# Changing an antibody Fv against a molybdopterin synthase sulfur carrier subunit

The target is the molybdopterin synthase sulfur carrier subunit from Nitrospirota: MAQVKLFGMLKTLVAGVNILDMPLADGAQVKDLVDALYVQYPTLGELLRQKKVVVSVNQEIAHWETTLAESDEIALLPPFAGGA

The starting Fv is: VH: QVQLQQSDAELVKPGASVKISCKASGYDFDFIRMHWVKQKPEQGLEWIGYIDTSSGGTKYNEKFKGKATLTADKSSSTAYMQLNSLTSEDSAVYFCKMGLAGYWGQGTTLTVSS VL: DIVMTQSQKFMSTSLGNRVSVTCKASQNVGANLAWFQQKPGQSPKTLIYSASKRVSGVPDRFTGSGSGTDFTLTINNVQSEDLAEYFCQQTKSSPYTFGGGTKLEIK

A model of the two together, with the target as the first chain:
């Protein structure tokens, strides 16, 4: 199981959970993770597909084709919050 | 709501080719991994392959290499599957499907008959 | 290829009963397993992904369990609209193979 960490307001989209456990298929990519999140949490999934939420893998911004391993540190980061 | 709208049923002769379309709406097409699945009457489902609509990258079930060719057109938000050298064994309902866990199209019935 | 076996092709039950549909993989797939429902004349609909995670909008009377090679879809309090064929699919490695299906009927 890979662990997906959620930060900030994103936790409210998954009933307050700050870490999601996700099984990874062989050769899984970031887009596969996003697809899985979409079917369970449509609002979070839509924000991810609109690129309003950033996916980080091992503390680097990831691309849709970035390959995932179960040992990776995966984080979902809210969009930049500008000052008022 | 995400919708996958497939092209109409096809009746074709052996040896011909067909191109089945799957138009996506209600979702950003660039992020779809579009899978294709075959269902024959009284038989199970077979996974054919997928196309990543962003890169055009494909993966095929070895059984369907040479039979199926997957393409996508971003400008029309449409994925395509071409089936070549048709035989009666290709008569089936074909589905497009968004991701491994996602939504299914309504299916396209292909009948190959002499 | 990973072979997915649904040993029961047909199951019969009564409204309100609990039924369990089983699926066995020829190799360890972890929790990479999905369940689909297909009603007559319709396309399949995804019920469960990742062995136990319900797709948004699926009634909670549908539960998935298992990991590795043995998986179960449980339908509690069976309703008339649950009359369908149920398929499993391993989602671990290509080709992403399906089970042969289990048709659920009400007596």
């Amino acid at each position: 199981m890979a662990q997906v960490k959620l930060f900030g307001m994103l936790k409210t989209l998954v009933a307050g959970v700050n870490i999601l456990d996700m099984p990874l298929a062989d050769g899984a990519q970031v887009k596969d993770l996003v697809d899985a999140l979409y079917v369970q949490y449509p609002t979070l999934g839509e924000l991810l597909r609109q690129k309003k939420v950033v996916v980080s893998v091992n503390q680097e911004i990831a691309h849709w084709e970035t390959t995932l391993a179960e040992s990776d540190e995966i984080a979902l980061l809210p969009p930049f919050a500008g000052g008022a | 709501q995400v919708q996958l709208q497939q092209s109409d049923a096809e009746l074709v002769k052996p040896g011909a080719s067909v191109k089945i379309s799957c138009k996506a709406s209600g979702y950003d097409f660039d992020f779809i991994r579009m899978h294709w699945v075959k269902q024959k009457p009284e038989q199970g489902l077979e996974w054919i392959g997928y196309i990543d609509t962003s890169s055009g990258g494909t993966k095929y079930n070895e059984k369907f290499k040479g039979k199926a060719t997957l393409t996508a057109d971003k400008s029309s938000s449409t994925a395509y599957m071409q089936l070549n050298s048709l035989t009666s064994e290709d008569s089936a309902v074909y589905f497009c499907k968004m991701g491994l866990a996602g939504y299914w199209g309504q299916g396209t019935t292909l009948t190959v008959s002499s | 290829d990973i072979v997915m076996t649904q040993s029961q092709k047909f199951m019969s039950t009564s409204l309100g009963n609990r039924v369990s549909v089983t699926c066995k993989a020829s190799q360890n797939v972890g929790a990479n397993l999905a369940w689909f429902q297909q009603k007559p004349g319709q396309s399949p609909k995804t019920l469960i992904y990742s062995a136990s995670k319900r797709v948004s909008g699926v009634p909670d009377r549908f539960t998935g369990s298992g990991s590795g090679t043995d998986f179960t879809l449980t339908i509690n309090n069976v309703q008339s609209e649950d009359l369908a064929e149920y398929f499993c699919q391993q989602t671990k490695s290509s080709p992403y193979t399906f089970g042969g299906g289990t048709k659920l009927e009400i007596k």

Binder residues are marked HC (heavy chain) or LC (light chain), and unmarked residues belong to the target. Numbering runs sequentially along each chain, without an antibody scheme. All structures and binding effects here are computer predictions, not laboratory measurements.

The site centers on the target helix carrying K31, D32, D35, A36, Y38, V39 and Q40. The LC covers one side of it and the neighboring stretch from D21 to D26. The HC meets K31, D32 and Y38 and reaches across to R49, K51, W64 and E65. Each mutant is made from, and compared with, the template, meaning the best design so far.

## HC G99Y

If we introduce HC G99Y, what we see is far looser predicted binding, so the template stays. This CDR-H3 glycine only grazes D35, and with tyrosine the Fv cannot be placed reliably. There may be too little room for a ring against the helix.

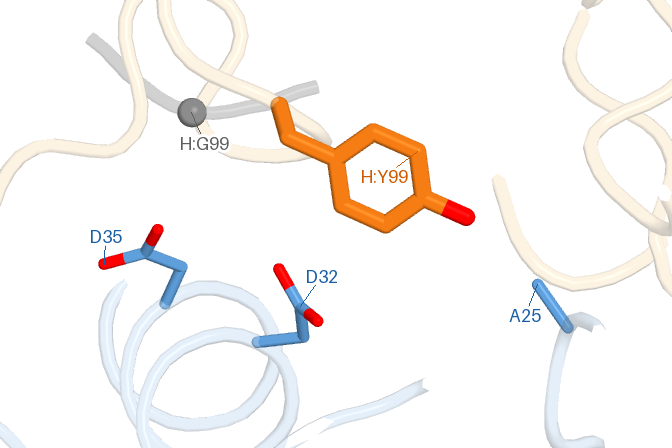
HC G99Y near target A25, D32 and D35, with the old residue in gray, the new one in orange and the target in blue. Only one of the repeated predictions is pictured each time, with dashes for its possible hydrogen bonds; a bond that most other predictions lack is treated as absent in the text.

## HC R33P and HC D52H

Once HC R33P and HC D52H are introduced, the Fv becomes a much weaker predicted binder, and we keep neither. HC R33 hydrogen-bonds to Q29 and forms a salt bridge with D32, while HC D52 pairs with K31. The mutant has no dependable binding mode. Losing these complementary charges is a plausible cause, though proline could also distort CDR-H1.

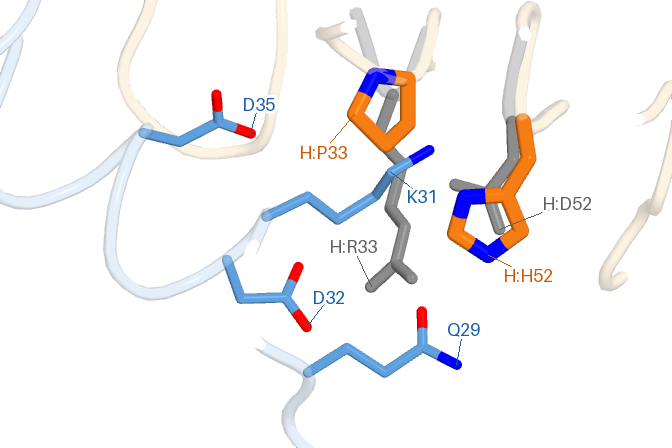
HC R33P and HC D52H laid onto the template's pose, by target Q29, K31, D32 and D35.

## LC S93I

Adding LC S93I should make binding weaker, so serine stays. It rests against D26 from CDR-L3, whereas the mutant's placement is uncertain. A branched hydrocarbon is probably a poorer neighbor for a carboxylate than a small polar group.

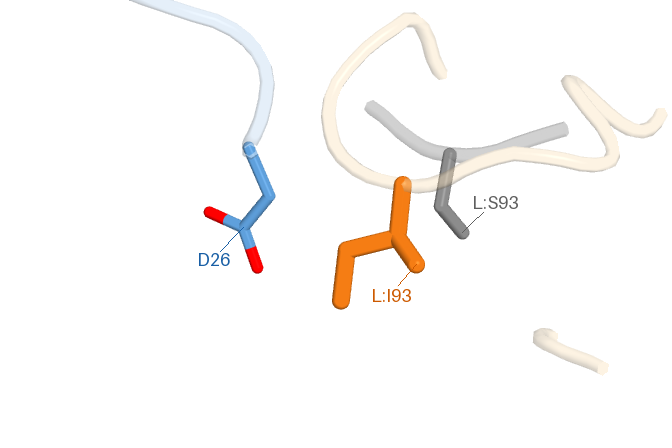
LC S93I beside target D26.

## LC N32P and LC V55Y

If we introduce LC N32P and LC V55Y, we expect much looser binding, and both are dropped. LC N32 hydrogen-bonds to the backbone of L24 and A25, and LC V55 sits against V39. No trustworthy complex emerges for the mutant. Proline lacks asparagine's amide and tyrosine may crowd V39, but their effects cannot be separated.

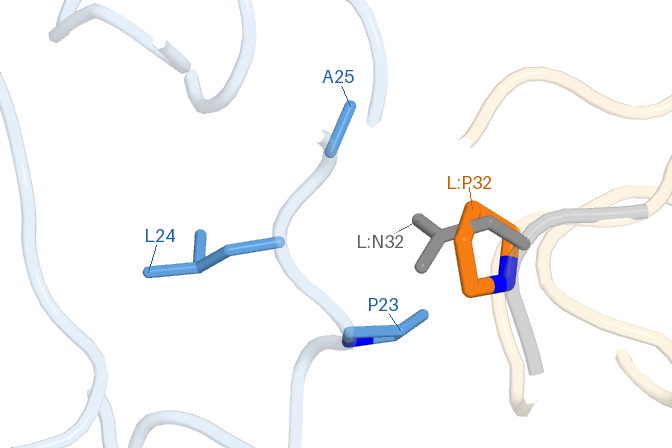
LC N32P laid onto the template's pose, by target P23, L24 and A25.

## HC R33E

With HC R33E alone, the Fv becomes a far weaker predicted binder, so the template is unchanged. The arginine engages Q29, K31 and D32, while the glutamate mutant finds no convincing position. The likely problem is that an acid facing D32 and D35 turns attraction into repulsion.

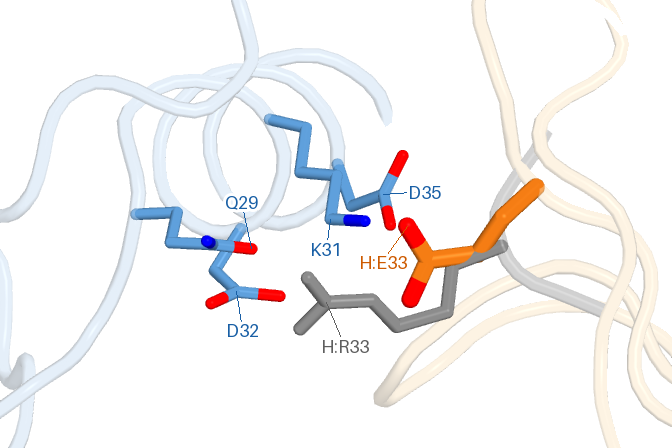
HC R33E among target Q29, K31, D32 and D35.

## HC D28N, HC R33S and LC Y49L

Adding HC D28N, HC R33S and LC Y49L should make binding tighter, and this mutant becomes the template. HC D28 only brushes R49, whereas HC N28 hydrogen-bonds to E46. HC S33 gives up arginine's contacts but bonds to D35 through both backbone and side chain. In the framework, LC L49 lies against Q40, where tyrosine meets A36.

The whole Fv also shifts. HC D30 gains a backbone hydrogen bond to R49, HC F31 trades W64 for Y38 and E46, HC V2 leaves Y38, and HC Y27 leaves R49. No single change can take the credit.

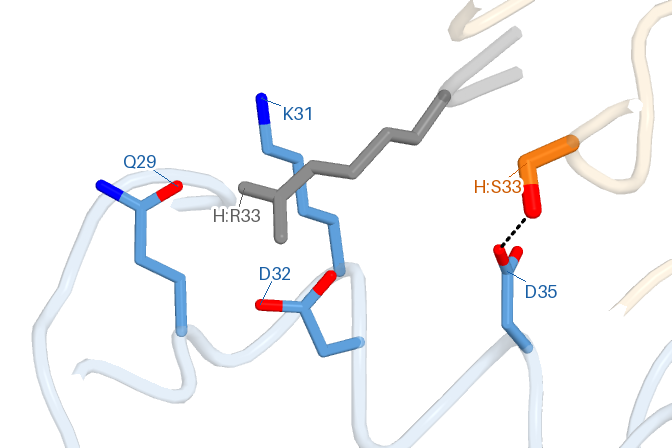
HC R33S with target Q29, K31, D32 and D35.

## LC S50W

If we introduce LC S50W, we see tighter predicted binding, and we carry it forward. Serine at this CDR-L2 position reaches only P23, while tryptophan spreads over M22, P23, A36 and Q40. The gain belongs to this change alone, probably because the broad indole covers a largely nonpolar patch between loop and helix.

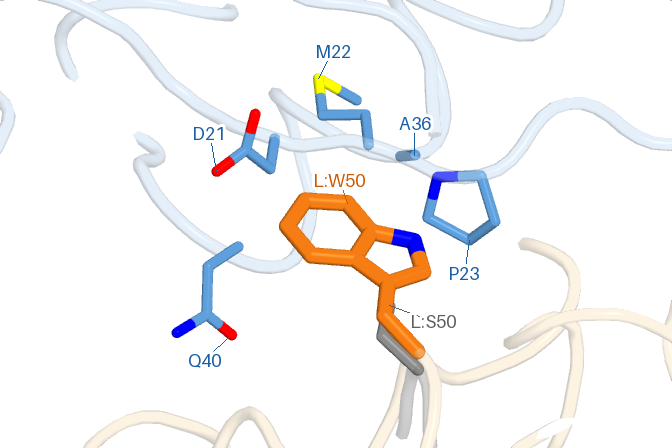
LC S50W with target D21, M22, P23, A36 and Q40.

## LC K53H, LC T91W and LC K92R

Once LC K53H, LC T91W and LC K92R are in, the Fv is modelled as a much weaker binder, so none is kept. In the template, LC K53 leans on Q40, LC T91 skims A25, and LC K92 holds D26 by a salt bridge and a backbone-to-backbone hydrogen bond. The mutant's contacts cannot be assigned with confidence. Arginine preserves the charge, so tryptophan's bulk is a reasonable suspect, but an unproven one.

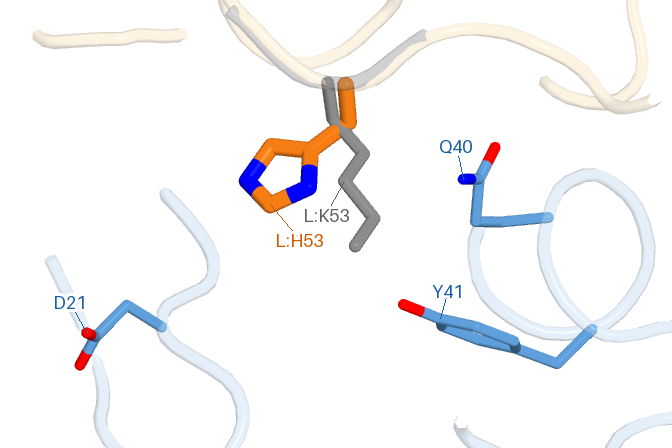
LC K53H laid onto the template's pose, near target D21, Q40 and Y41.

## HC F31G and LC A31S

Adding HC F31G and LC A31S should make binding far weaker, and the template stands. HC F31 nestles among Y38, E46, R49 and Q50 and makes a backbone hydrogen bond to R49, while glycine merely grazes D35 and W64. LC S31 keeps alanine's contact with P23 but loses M1. Removing the aromatic ring looks like the larger loss.

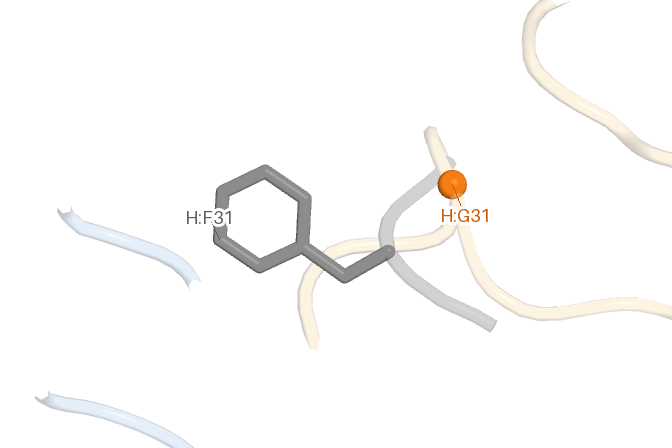
HC F31G, with the template laid onto the mutant's pose and no target residue close enough to draw.

## HC S33R and LC K53N

If we introduce HC S33R and LC K53N, predicted binding tightens, giving us a new template. The restored arginine exchanges serine's bonds to D35 for the Q29 hydrogen bond and D32 salt bridge, despite lying against the like-charged K31. LC N53 hydrogen-bonds to Q40, where lysine simply rests against it.

Elsewhere, HC V2 regains Y38, HC F31 regains W64 and LC N32 settles against A25, while LC K92 loses its packing with D26. Both new side chains suit their polar partners, but the pairing leaves open whether arginine alone beats serine.

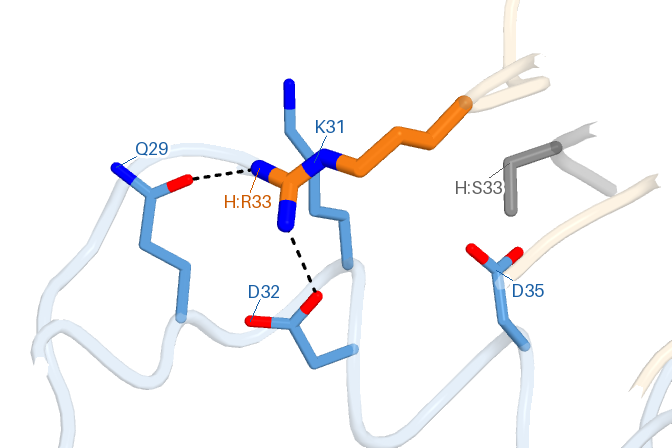
HC S33R facing target Q29, K31, D32 and D35.

## HC N28G and LC L49I

Once HC N28G and LC L49I are introduced, the Fv becomes a tighter predicted binder, and both join the template. By now HC N28 hardly reaches R49, and glycine makes no lasting contact. LC I49 touches A36 and Q40 just as leucine does, and HC D52 ends up near the like-charged E65. These contacts do not explain the gain.

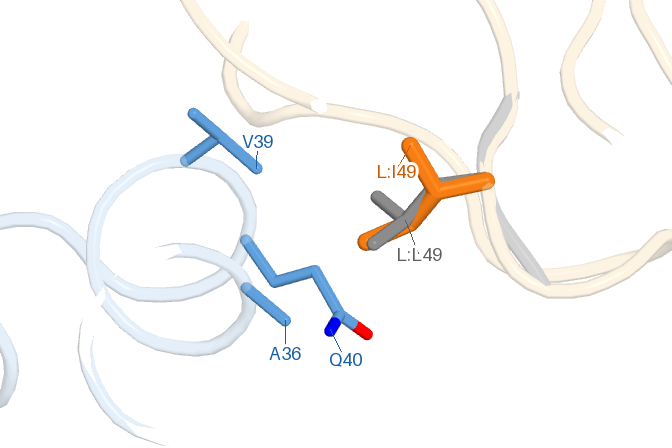
LC L49I beside target A36, V39 and Q40.

## LC A31K

Adding LC A31K should make binding about the same, so alanine stays. Both side chains lie against P23, and lysine's charge finds no partner.

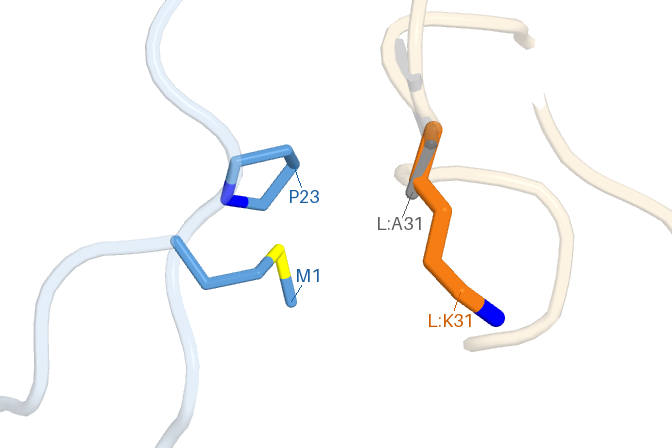
LC A31K near target M1 and P23.

## LC A31K and LC R54G

If we combine LC A31K with LC R54G, predicted binding holds roughly steady, and neither is adopted. Here lysine reaches M1 as well as P23, without evident benefit. LC position 54 only skims Q40 as either arginine or glycine, which suggests it is peripheral.

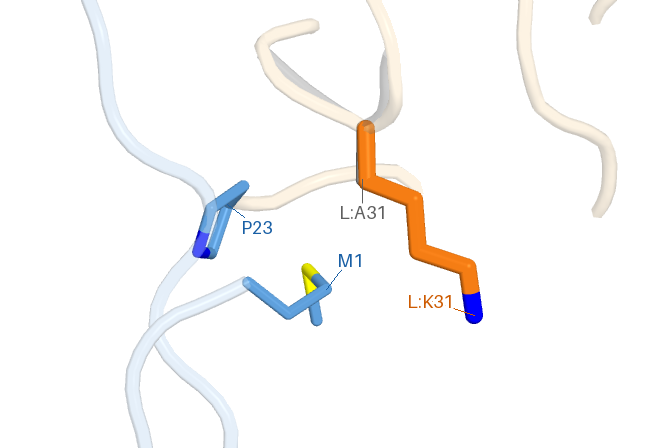
LC A31K in the double mutant, with target M1 and P23.

## HC F31L, LC A31V and LC S56M

With HC F31L, LC A31V and LC S56M in place, the Fv becomes a weaker predicted binder, so we keep the template. Leucine retains K51 and W64 and adds R49, and valine retains P23. Methionine preserves serine's backbone bond to V39 and its contact with P42, and adds Q40. HC D30 even gains a salt bridge to K51.

However, HC Y27 loses R49, and LC N32 loses both P23 and its bond to the L24 backbone. These indirect losses may outweigh the gains.

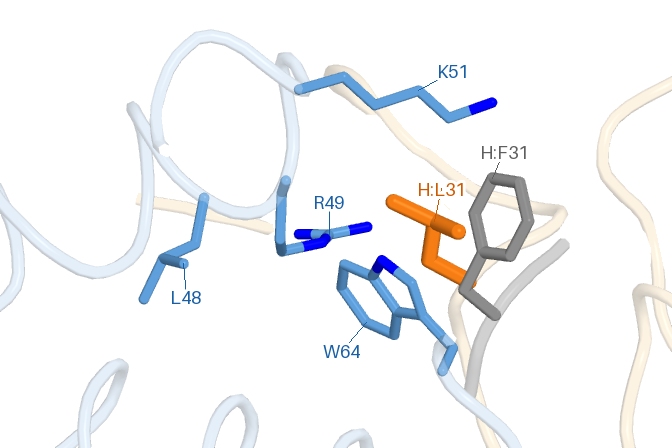
HC F31L among target L48, R49, K51 and W64.

## HC G99N, HC G102R and HC Y103G

Adding HC G99N, HC G102R and HC Y103G should weaken binding, and none goes forward. The original glycines scarcely reach D35 and V39, whereas HC N99 hydrogen-bonds to D32 and HC R102 meets Y38. But HC G103 gives up tyrosine's contact with Y38, HC V2 also leaves Y38, and HC F31 loses K51. LC S93 switches from packing against D26 to hydrogen-bonding with it. Arginine may be a poor substitute for the aromatic and aliphatic packing around Y38.

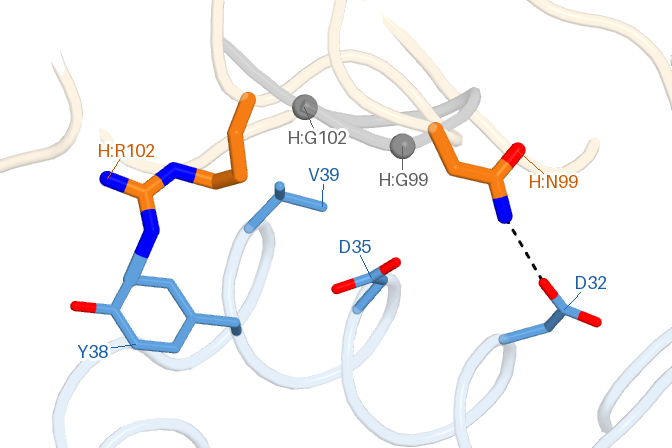
HC G99N and HC G102R along target D32, D35, Y38 and V39.

## HC F31L and HC D52G

If we introduce HC F31L and HC D52G, we expect far looser binding, and the template holds. The Fv docks differently: HC position 31 moves from K51 and W64 to F7 and L77, and HC G52, without aspartate's salt bridge to K31, just brushes Q59. The earlier HC F31L mutant stays at the original site, which points to the lost salt bridge without isolating it.

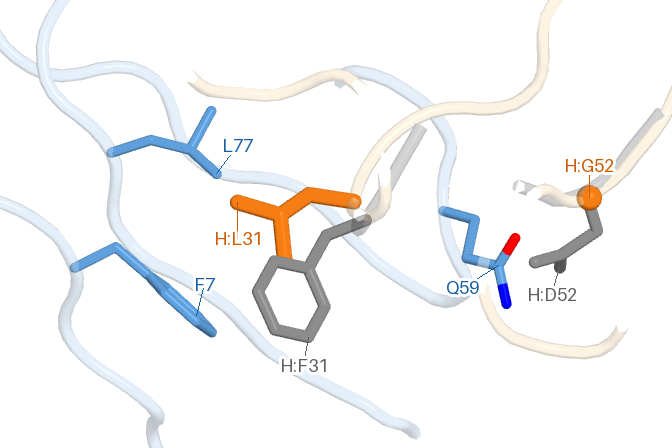
HC F31L and HC D52G near target F7, Q59 and L77, with the template laid onto the mutant's pose.

## HC Y27F, HC M98L and LC N32Q

Once HC Y27F, HC M98L and LC N32Q are introduced, the Fv is predicted to be a weaker binder, so all are dropped. HC F27 keeps R49 but loses Q50. HC M98 lies against Y38 and R49, while leucine barely reaches R49. LC Q32 still packs along the target loop, but bonds to the backbone of P23 instead of L24 and A25. Each change is conservative, so exact length and shape seem to matter somewhere in this set.

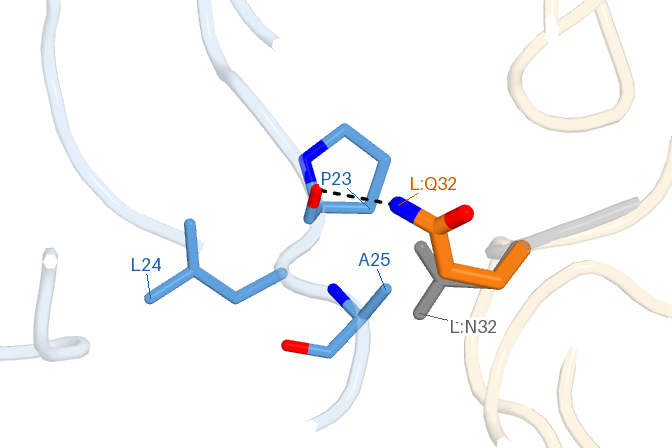
LC N32Q beside target P23, L24 and A25.

## The best design and what this target wants

The best design carries HC D28G, LC Y49I, LC S50W and LC K53N, with HC R33 restored. Its interface is confidently modelled, and it is predicted to bind far better than the starting Fv.

Its sequence is: VH: QVQLQQSDAELVKPGASVKISCKASGYGFDFIRMHWVKQKPEQGLEWIGYIDTSSGGTKYNEKFKGKATLTADKSSSTAYMQLNSLTSEDSAVYFCKMGLAGYWGQGTTLTVSS VL: DIVMTQSQKFMSTSLGNRVSVTCKASQNVGANLAWFQQKPGQSPKTLIIWASNRVSGVPDRFTGSGSGTDFTLTINNVQSEDLAEYFCQQTKSSPYTFGGGTKLEIK

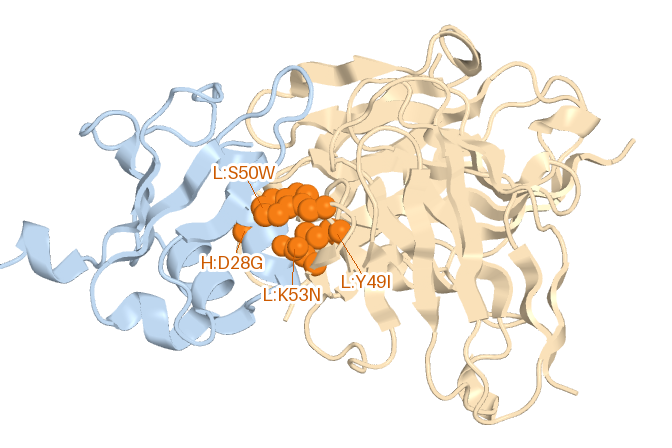
The final complex, with the target pale blue, the binder pale orange, and the side chains that differ from the start as orange spheres.

On the LC side, the predictions favor tryptophan at LC 50 over M22, P23 and A36, the only gain traced to a single change. Beside it they favor an aliphatic residue at LC 49 and an amide at LC 53 for Q40, though both arrive with other changes. The best design also keeps LC N32 on the backbone of L24 and A25, LC K92 and a small polar LC S93 at D26, and LC V55 and LC S56 at V39.

On the HC side, they favor matched charges, with HC D52 opposite K31 and HC R33 opposite D32, although serine bonding to D35 is workable at HC 33. They also favor keeping aromatic rings at HC 27, HC 31 and HC 103 and methionine at HC 98, which together cover Y38, R49, Q50, K51 and W64.

The clearest things to avoid are glutamate at HC 33, tyrosine at HC 99 and isoleucine at LC 93. The combined mutants also argue against putting proline or glycine where a side chain already holds the target. Extra contacts alone do not ensure tighter predicted binding, so check what each change disturbs elsewhere.